The starting design is a 76-residue minibinder aimed at BolA, a DNA-binding transcriptional regulator from Paracoccaceae.

Target: MIKLERTADHIEKTLREAFNPQELEVSDVSEAHRGHSGFQEGGESHFEVRITATHFSGMSRIAQHRAIHAALGRDCIERIHALALTVRGV

Starting design: GKITIKEYPDEIDVTITGDDSVIEIWVNFNPRSLKKGKPYNVPYFKDTGEEDETPTTKYEYFYTLDDAYKFIESLQ

The binder lays its sheet against the target's helices, facing Arg61, Ile62, His65, Arg66, Arg74 and Glu78. Its fifth strand pairs with the target's strand at Leu83 and Leu85.

All structures and effects here come from comparing computed predictions, with nothing measured. Each round alters the working design, the best binder so far, and substitutions carry forward only if they improve on it.

## Round 1: Asp13Ala, Tyr59Phe

Is this variant predicted to hold the target as well as the start?

Result: No, far less well. Asp13 formed a salt bridge with target Arg66, and Tyr59 nestled among target His69, Ile77, Ile80, His81 and Ala82. A charge and a hydroxyl go together, and no reliable pose remains to show which mattered.

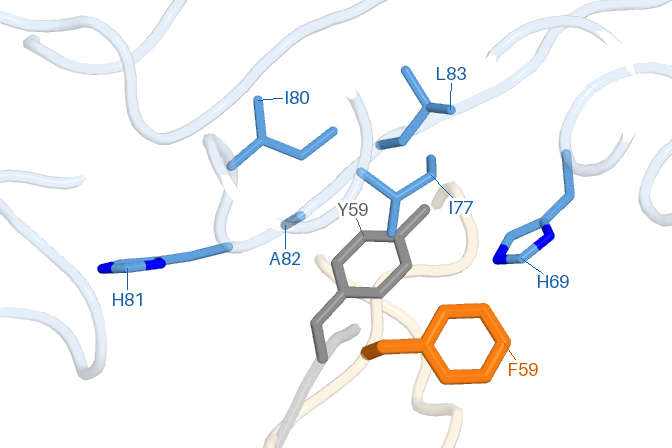
Tyr59Phe overlaid on the earlier pose near target His69, Ile77 and His81, with the old side chain gray, the new orange and target residues blue. Throughout, dashed lines are the polar contacts of just the one model drawn; some don't hold up in repeat predictions, and the text doesn't count them.

## Round 2: Leu34Arg, Pro43Thr

Do these substitutions loosen the predicted hold?

Result: No, it becomes firmer, and both carry forward. Position 34 keeps its backbone hydrogen bond to target Glu78, Thr43 grazes target His69, and binder Lys35 now rests against Glu78. Arginine may suit this acidic neighborhood, though either change could be responsible.

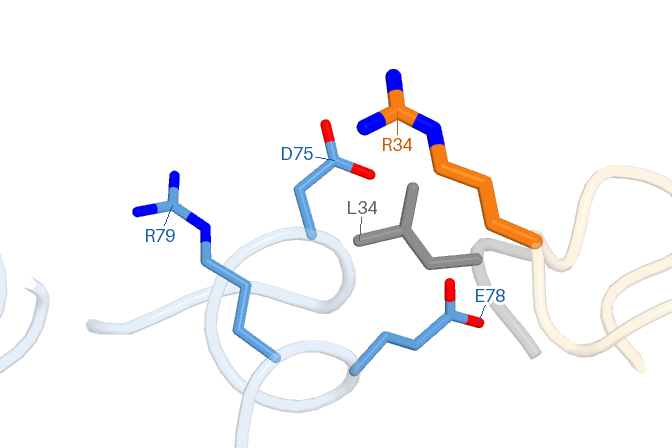
Leu34Arg with target Asp75, Glu78 and Arg79.

## Round 3: Asn28Lys, Lys35Leu, Thr54Asp

How does predicted binding compare with the working design's?

Result: It is much worse, with no dependable pose. Lys35 lay against target Glu78, Thr54 hydrogen-bonded to target Thr86, and Asn28 brushed target Arg74. Removing a positive charge beside glutamate and adding one near arginine could both hurt.

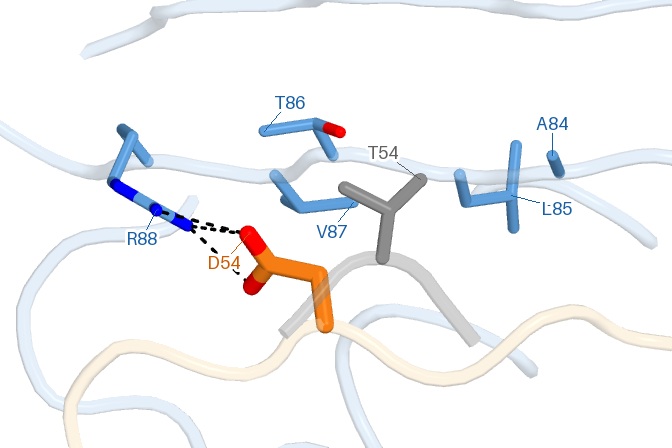
Thr54Asp with target Ala84 through Arg88.

## Round 4: Phe45His, Tyr61His

Does the modelled binder still hold on as well?

Result: No, it does far worse, and its placement becomes uncertain. Phe45 covered target Arg61, Ile62 and His65, while Tyr61 leaned on target Glu78. Smaller, more polar histidines probably replace that packing poorly.

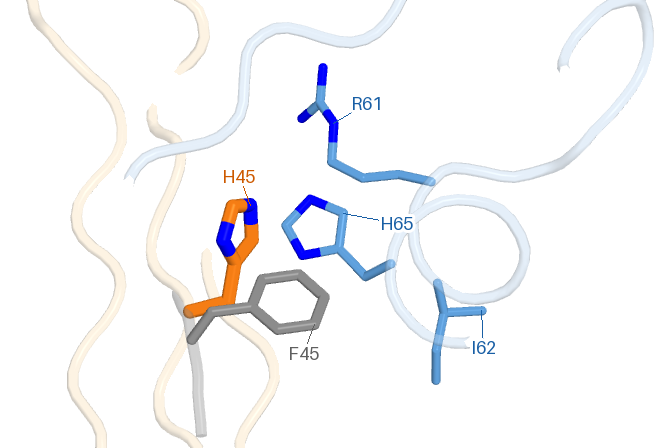
Phe45His overlaid on the earlier pose, with target Arg61, Ile62 and His65.

## Round 5: Asn28Thr, Glu53Thr

Is the expected hold reduced?

Result: Yes, sharply. Glu53's salt bridge with target Arg61 disappears, as does Asn28's light touch on target Arg74. Neither threonine finds a steady partner, and binder Thr56 comes off target Ala84. The lost charge pair is a plausible cause.

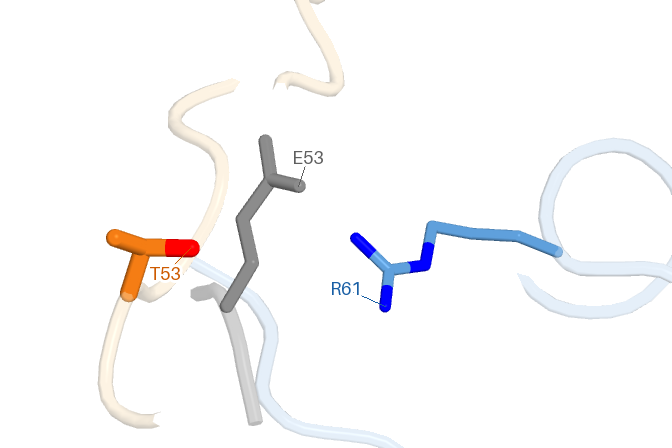
Glu53Thr with target Arg61.

## Round 6: Thr43Tyr, Tyr61Phe

How does this pair compare in predicted binding?

Result: It falls far behind, without a trustworthy pose. Thr43 only skimmed target His69, so tyrosine may crowd that spot. Phe61 retains the ring that met target Glu78 but lacks its hydroxyl.

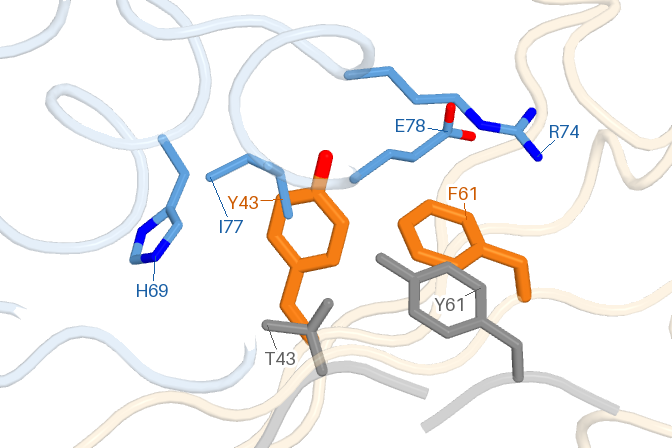
Tyr61Phe and Thr43Tyr with target His69, Arg74, Ile77 and Glu78.

## Round 7: Asn28Val, Glu53Thr

Is this variant expected to hold as well as the working design?

Result: No, much less well, and it has no settled placement. Again the acid that paired with target Arg61 is gone. However, every variant losing Glu53 also loses Asn28, near target Arg74, so the blame cannot be divided.

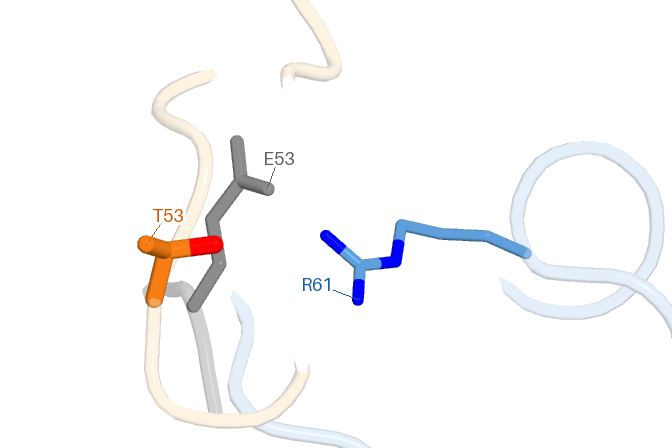
Glu53Thr beside target Arg61.

## Round 8: Glu11Ala, Trp26Leu, Tyr59Asp

Do these three weaken the predicted hold?

Result: Yes, greatly, leaving no credible pose. Glu11 paired with target Arg66, and Trp26 covered target Ile62 and Arg66. Tyr59 hydrogen-bonded to target His69 within a partly hydrophobic pocket, probably a poor home for a short, charged aspartate.

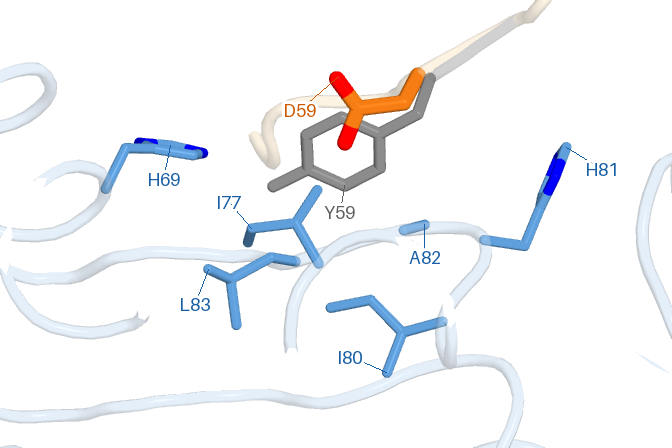
Tyr59Asp overlaid on the earlier pose, with target His69, Ile77 and Ile80 through Leu83.

## Round 9: Lys35Arg, Glu50Ile

Where does predicted binding stand against the working design?

Result: Far below it. Arg35 hydrogen-bonds to the backbone of target Glu78 and Ile80 but loses lysine's packing on Glu78. Ile50 merely grazes target Arg61, where Glu50 made a backbone hydrogen bond. An acid may suit that positive neighbor better.

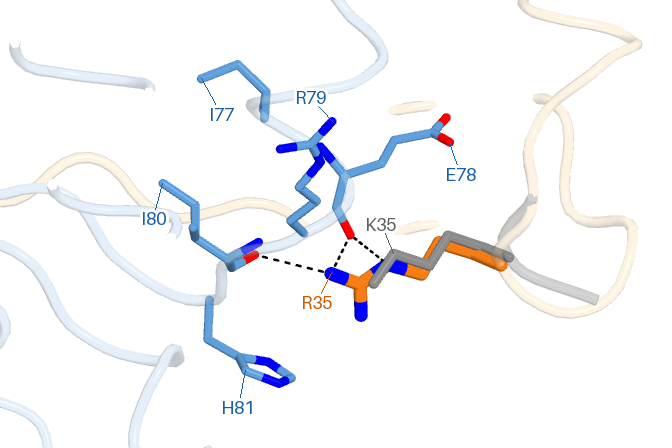
Lys35Arg with target Ile77 through His81.

## Round 10: Arg34Glu, Glu60Lys

Does the computed hold survive these charge reversals intact?

Result: No, it drops steeply. Glu34 keeps the backbone bond to target Glu78, position 60 trades a faint touch on target His81 for one on Ser37, and binder Asn30 gains a hydrogen bond to target Arg74. These contacts explain little, though Glu34 may repel the target's nearby acids.

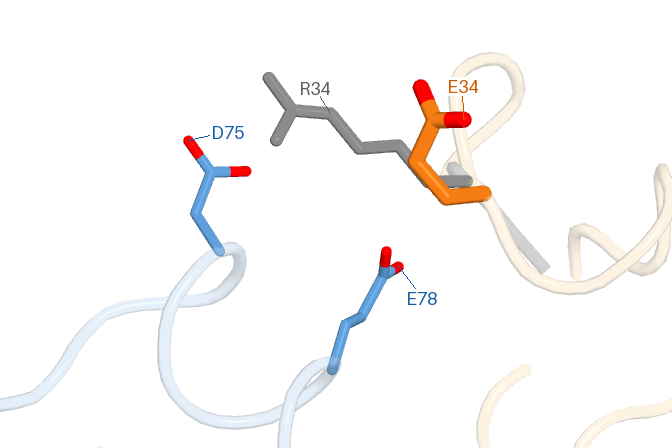
Arg34Glu with target Asp75 and Glu78.

## Round 11: Asn30Glu, Gly49Gln, Lys58Ser

Does the modelled hold suffer?

Result: Yes, heavily, and no clear pose emerges. Asn30 rested on target Arg74, while Gly49 brushed target Arg61 and Lys58 brushed target His81 and Ala82. Glu30 might clash in charge with target Glu78, or the loop may need glycine's flexibility.

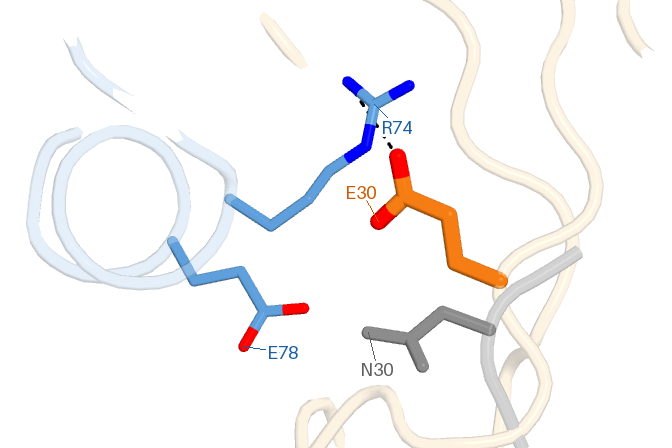
Asn30Glu with target Arg74 and Glu78.

## Round 12: Pro55Gln, Thr57Ala

How does predicted binding compare after these strand substitutions?

Result: It is better, and both carry forward. The backbone bonds to target Leu83 and Leu85 persist. Gln55 takes over hydrogen bonding to target His65 from Thr57, and binder Trp26 gains packing on target His69, which Thr57 used to touch. Binder Phe45 and Thr54 shed some packing. Replacing proline may favor a regular strand, while alanine may make room for the helix.

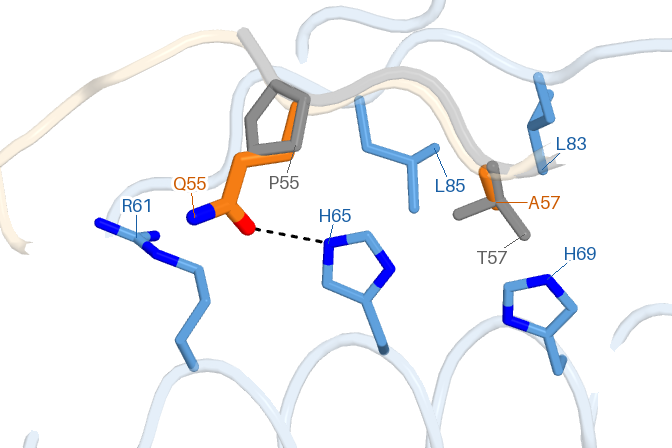
Pro55Gln and Thr57Ala with target Arg61, His65, His69, Leu83 and Leu85.

## Round 13: Asp13Val, Asn30His, Arg32Asp

Is the binder still predicted to hold on as well?

Result: Yes, and even better, so all three stay. Asp32 forms a salt bridge with target Arg74, where Arg32 had no steady contact. His30 keeps the packing and hydrogen bond with Arg74, though not the bond to target Glu78. The new charge pair may outweigh the loss of Asp13's bridge to target Arg66 and Trp26's packing on target Ile62.

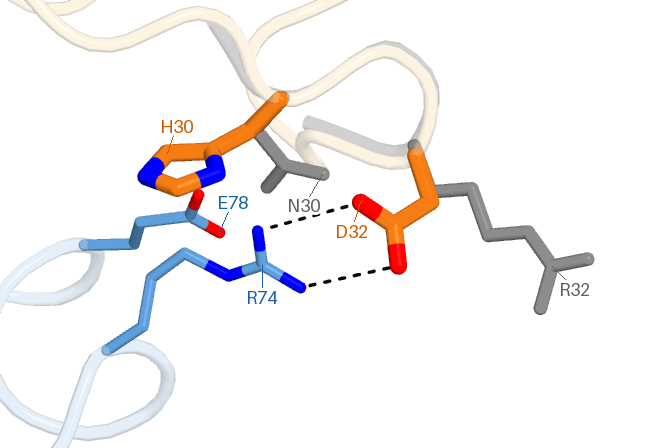
Asn30His and Arg32Asp with target Arg74 and Glu78.

## Round 14: Glu11Asp, Ser33Tyr

Do these substitutions reduce the expected hold?

Result: Yes, severely, with no convincing pose. Shorter Asp11 may struggle to reach target Arg66, Glu11's salt-bridge partner. Tyrosine may be too bulky where Ser33 hydrogen-bonded to target Glu78.

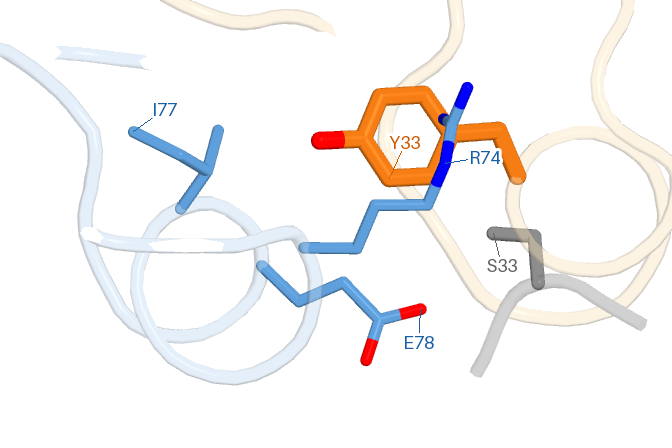
Ser33Tyr with target Arg74, Ile77 and Glu78.

## Round 15: Arg34Ala, Phe45Leu

How does this variant's computed binding compare?

Result: It is far worse. Arg34 had come to pair with target Asp75, and Ala34 loses both that bridge and the backbone bond to target Glu78. Leu45 still meets target Ile62 and His65, but binder Trp26 and Gln55 lose their His65 contacts, and Lys35 its bond to Glu78. Both patches appear to loosen.

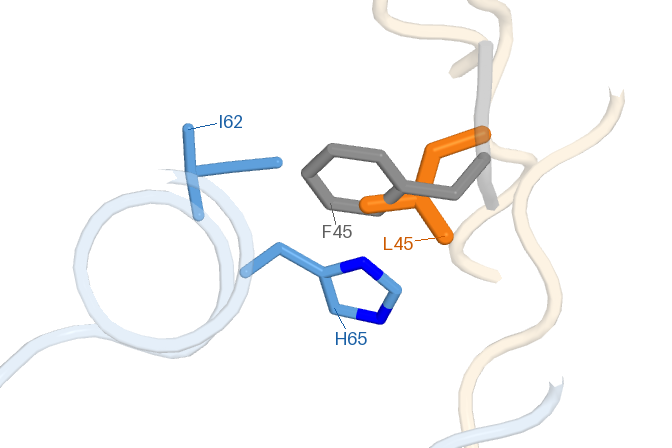
Phe45Leu with target Ile62 and His65.

## Round 16: Asp32Gln, Asp52Glu, Tyr61Lys

Does the predicted hold match the working design's?

Result: No, it is much weaker. Salt bridges from Asp32 to target Arg74 and from Asp52 to target Arg88 vanish, and Glu52 only grazes target Arg61. Lys61 hydrogen-bonds to target Glu78's backbone, but binder Arg34 and Lys35 lose their bonds to that residue. Even with its charge preserved, position 52 seems sensitive to length.

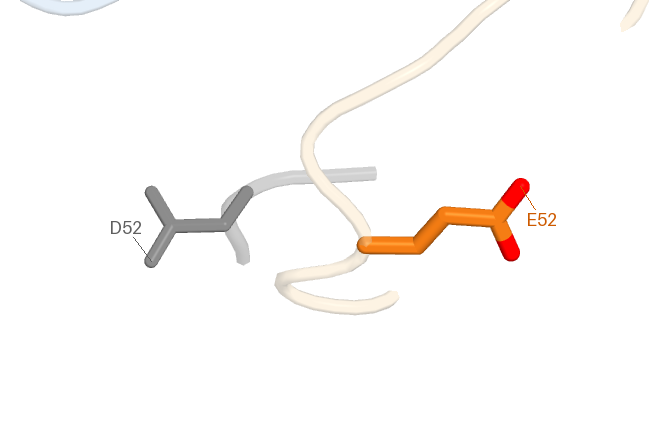
Asp52Glu, with the old binder overlaid on the new pose and no target residue near enough to draw.

## Round 17: His30Arg, Gln55Met, Ala57Thr

Is the modelled hold diminished?

Result: Yes, by a wide margin. Arg30 replaces a hydrogen bond to target Arg74 with a close like charge, which probably repels. Met55 packs against target His65 without glutamine's hydrogen bond, though Thr57 supplies one. Binder Asp47 also loses packing on target Arg61.

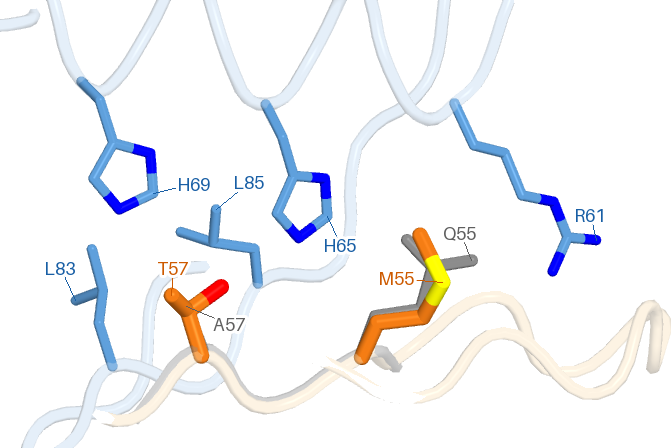
Gln55Met and Ala57Thr with target Arg61, His65, His69, Leu83 and Leu85.

## Round 18: Gly18Ser, Ala57Thr

How does predicted binding compare with these two in place?

Result: It is much worse. Thr57 regains contact with target His65 and His69, while binder Trp26 loses His69, suggesting competition for space. Position 18 has no steady target contact either way, though serine could disturb its loop.

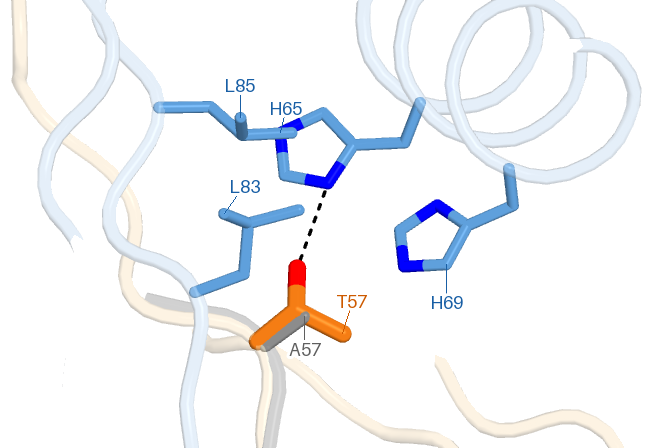
Ala57Thr with target His65, His69, Leu83 and Leu85.

## What this target wants

The best design comes from round 13. It carries Asp13Val, Asn30His, Arg32Asp, Leu34Arg, Pro43Thr, Pro55Gln and Thr57Ala, and is predicted to bind far better than the start, with a confidently modelled interface.

Final design: GKITIKEYPDEIVVTITGDDSVIEIWVNFHPDSRKKGKPYNVTYFKDTGEEDETQTAKYEYFYTLDDAYKFIESLQ

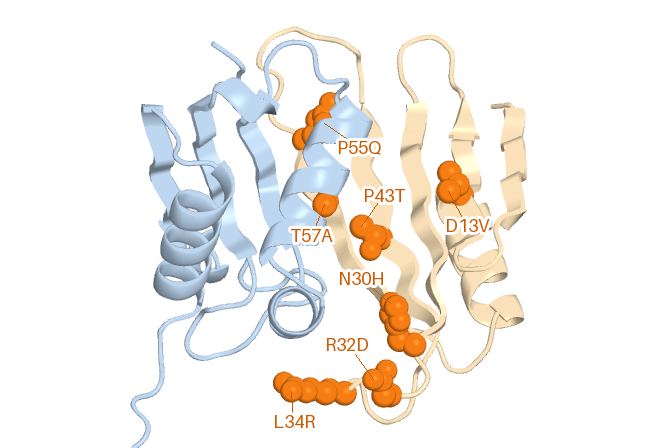
The final complex, with the target pale blue, the binder pale orange and side chains that differ from the start as orange spheres.

Because substitutions came in groups, advice on single positions is inference. The predictions favor a binder strand paired with target Leu83 and Leu85, with Gln55 bonding to target His65 and a small alanine at 57. Binder aromatics supply the packing: Trp26 and Phe45 on the helix spanning target Ile62 to His69, Tyr59 between target His69 and Ile80, and Tyr61 on target Glu78.

Around these, the predictions favor matched charges, with binder Glu11, Asp32 and Asp52 meeting target Arg66, Arg74 and Arg88, and acids kept near target Arg61. Binder His30 offers Arg74 a hydrogen bond, while small, polar Ser33 and positive Arg34 and Lys35 suit the target's Asp75 and Glu78 patch.

They disfavor variants that shrink the aromatics, put like charges together, add bulk at binder positions 33, 43 or 57, or change the length of the acids at 11 and 52.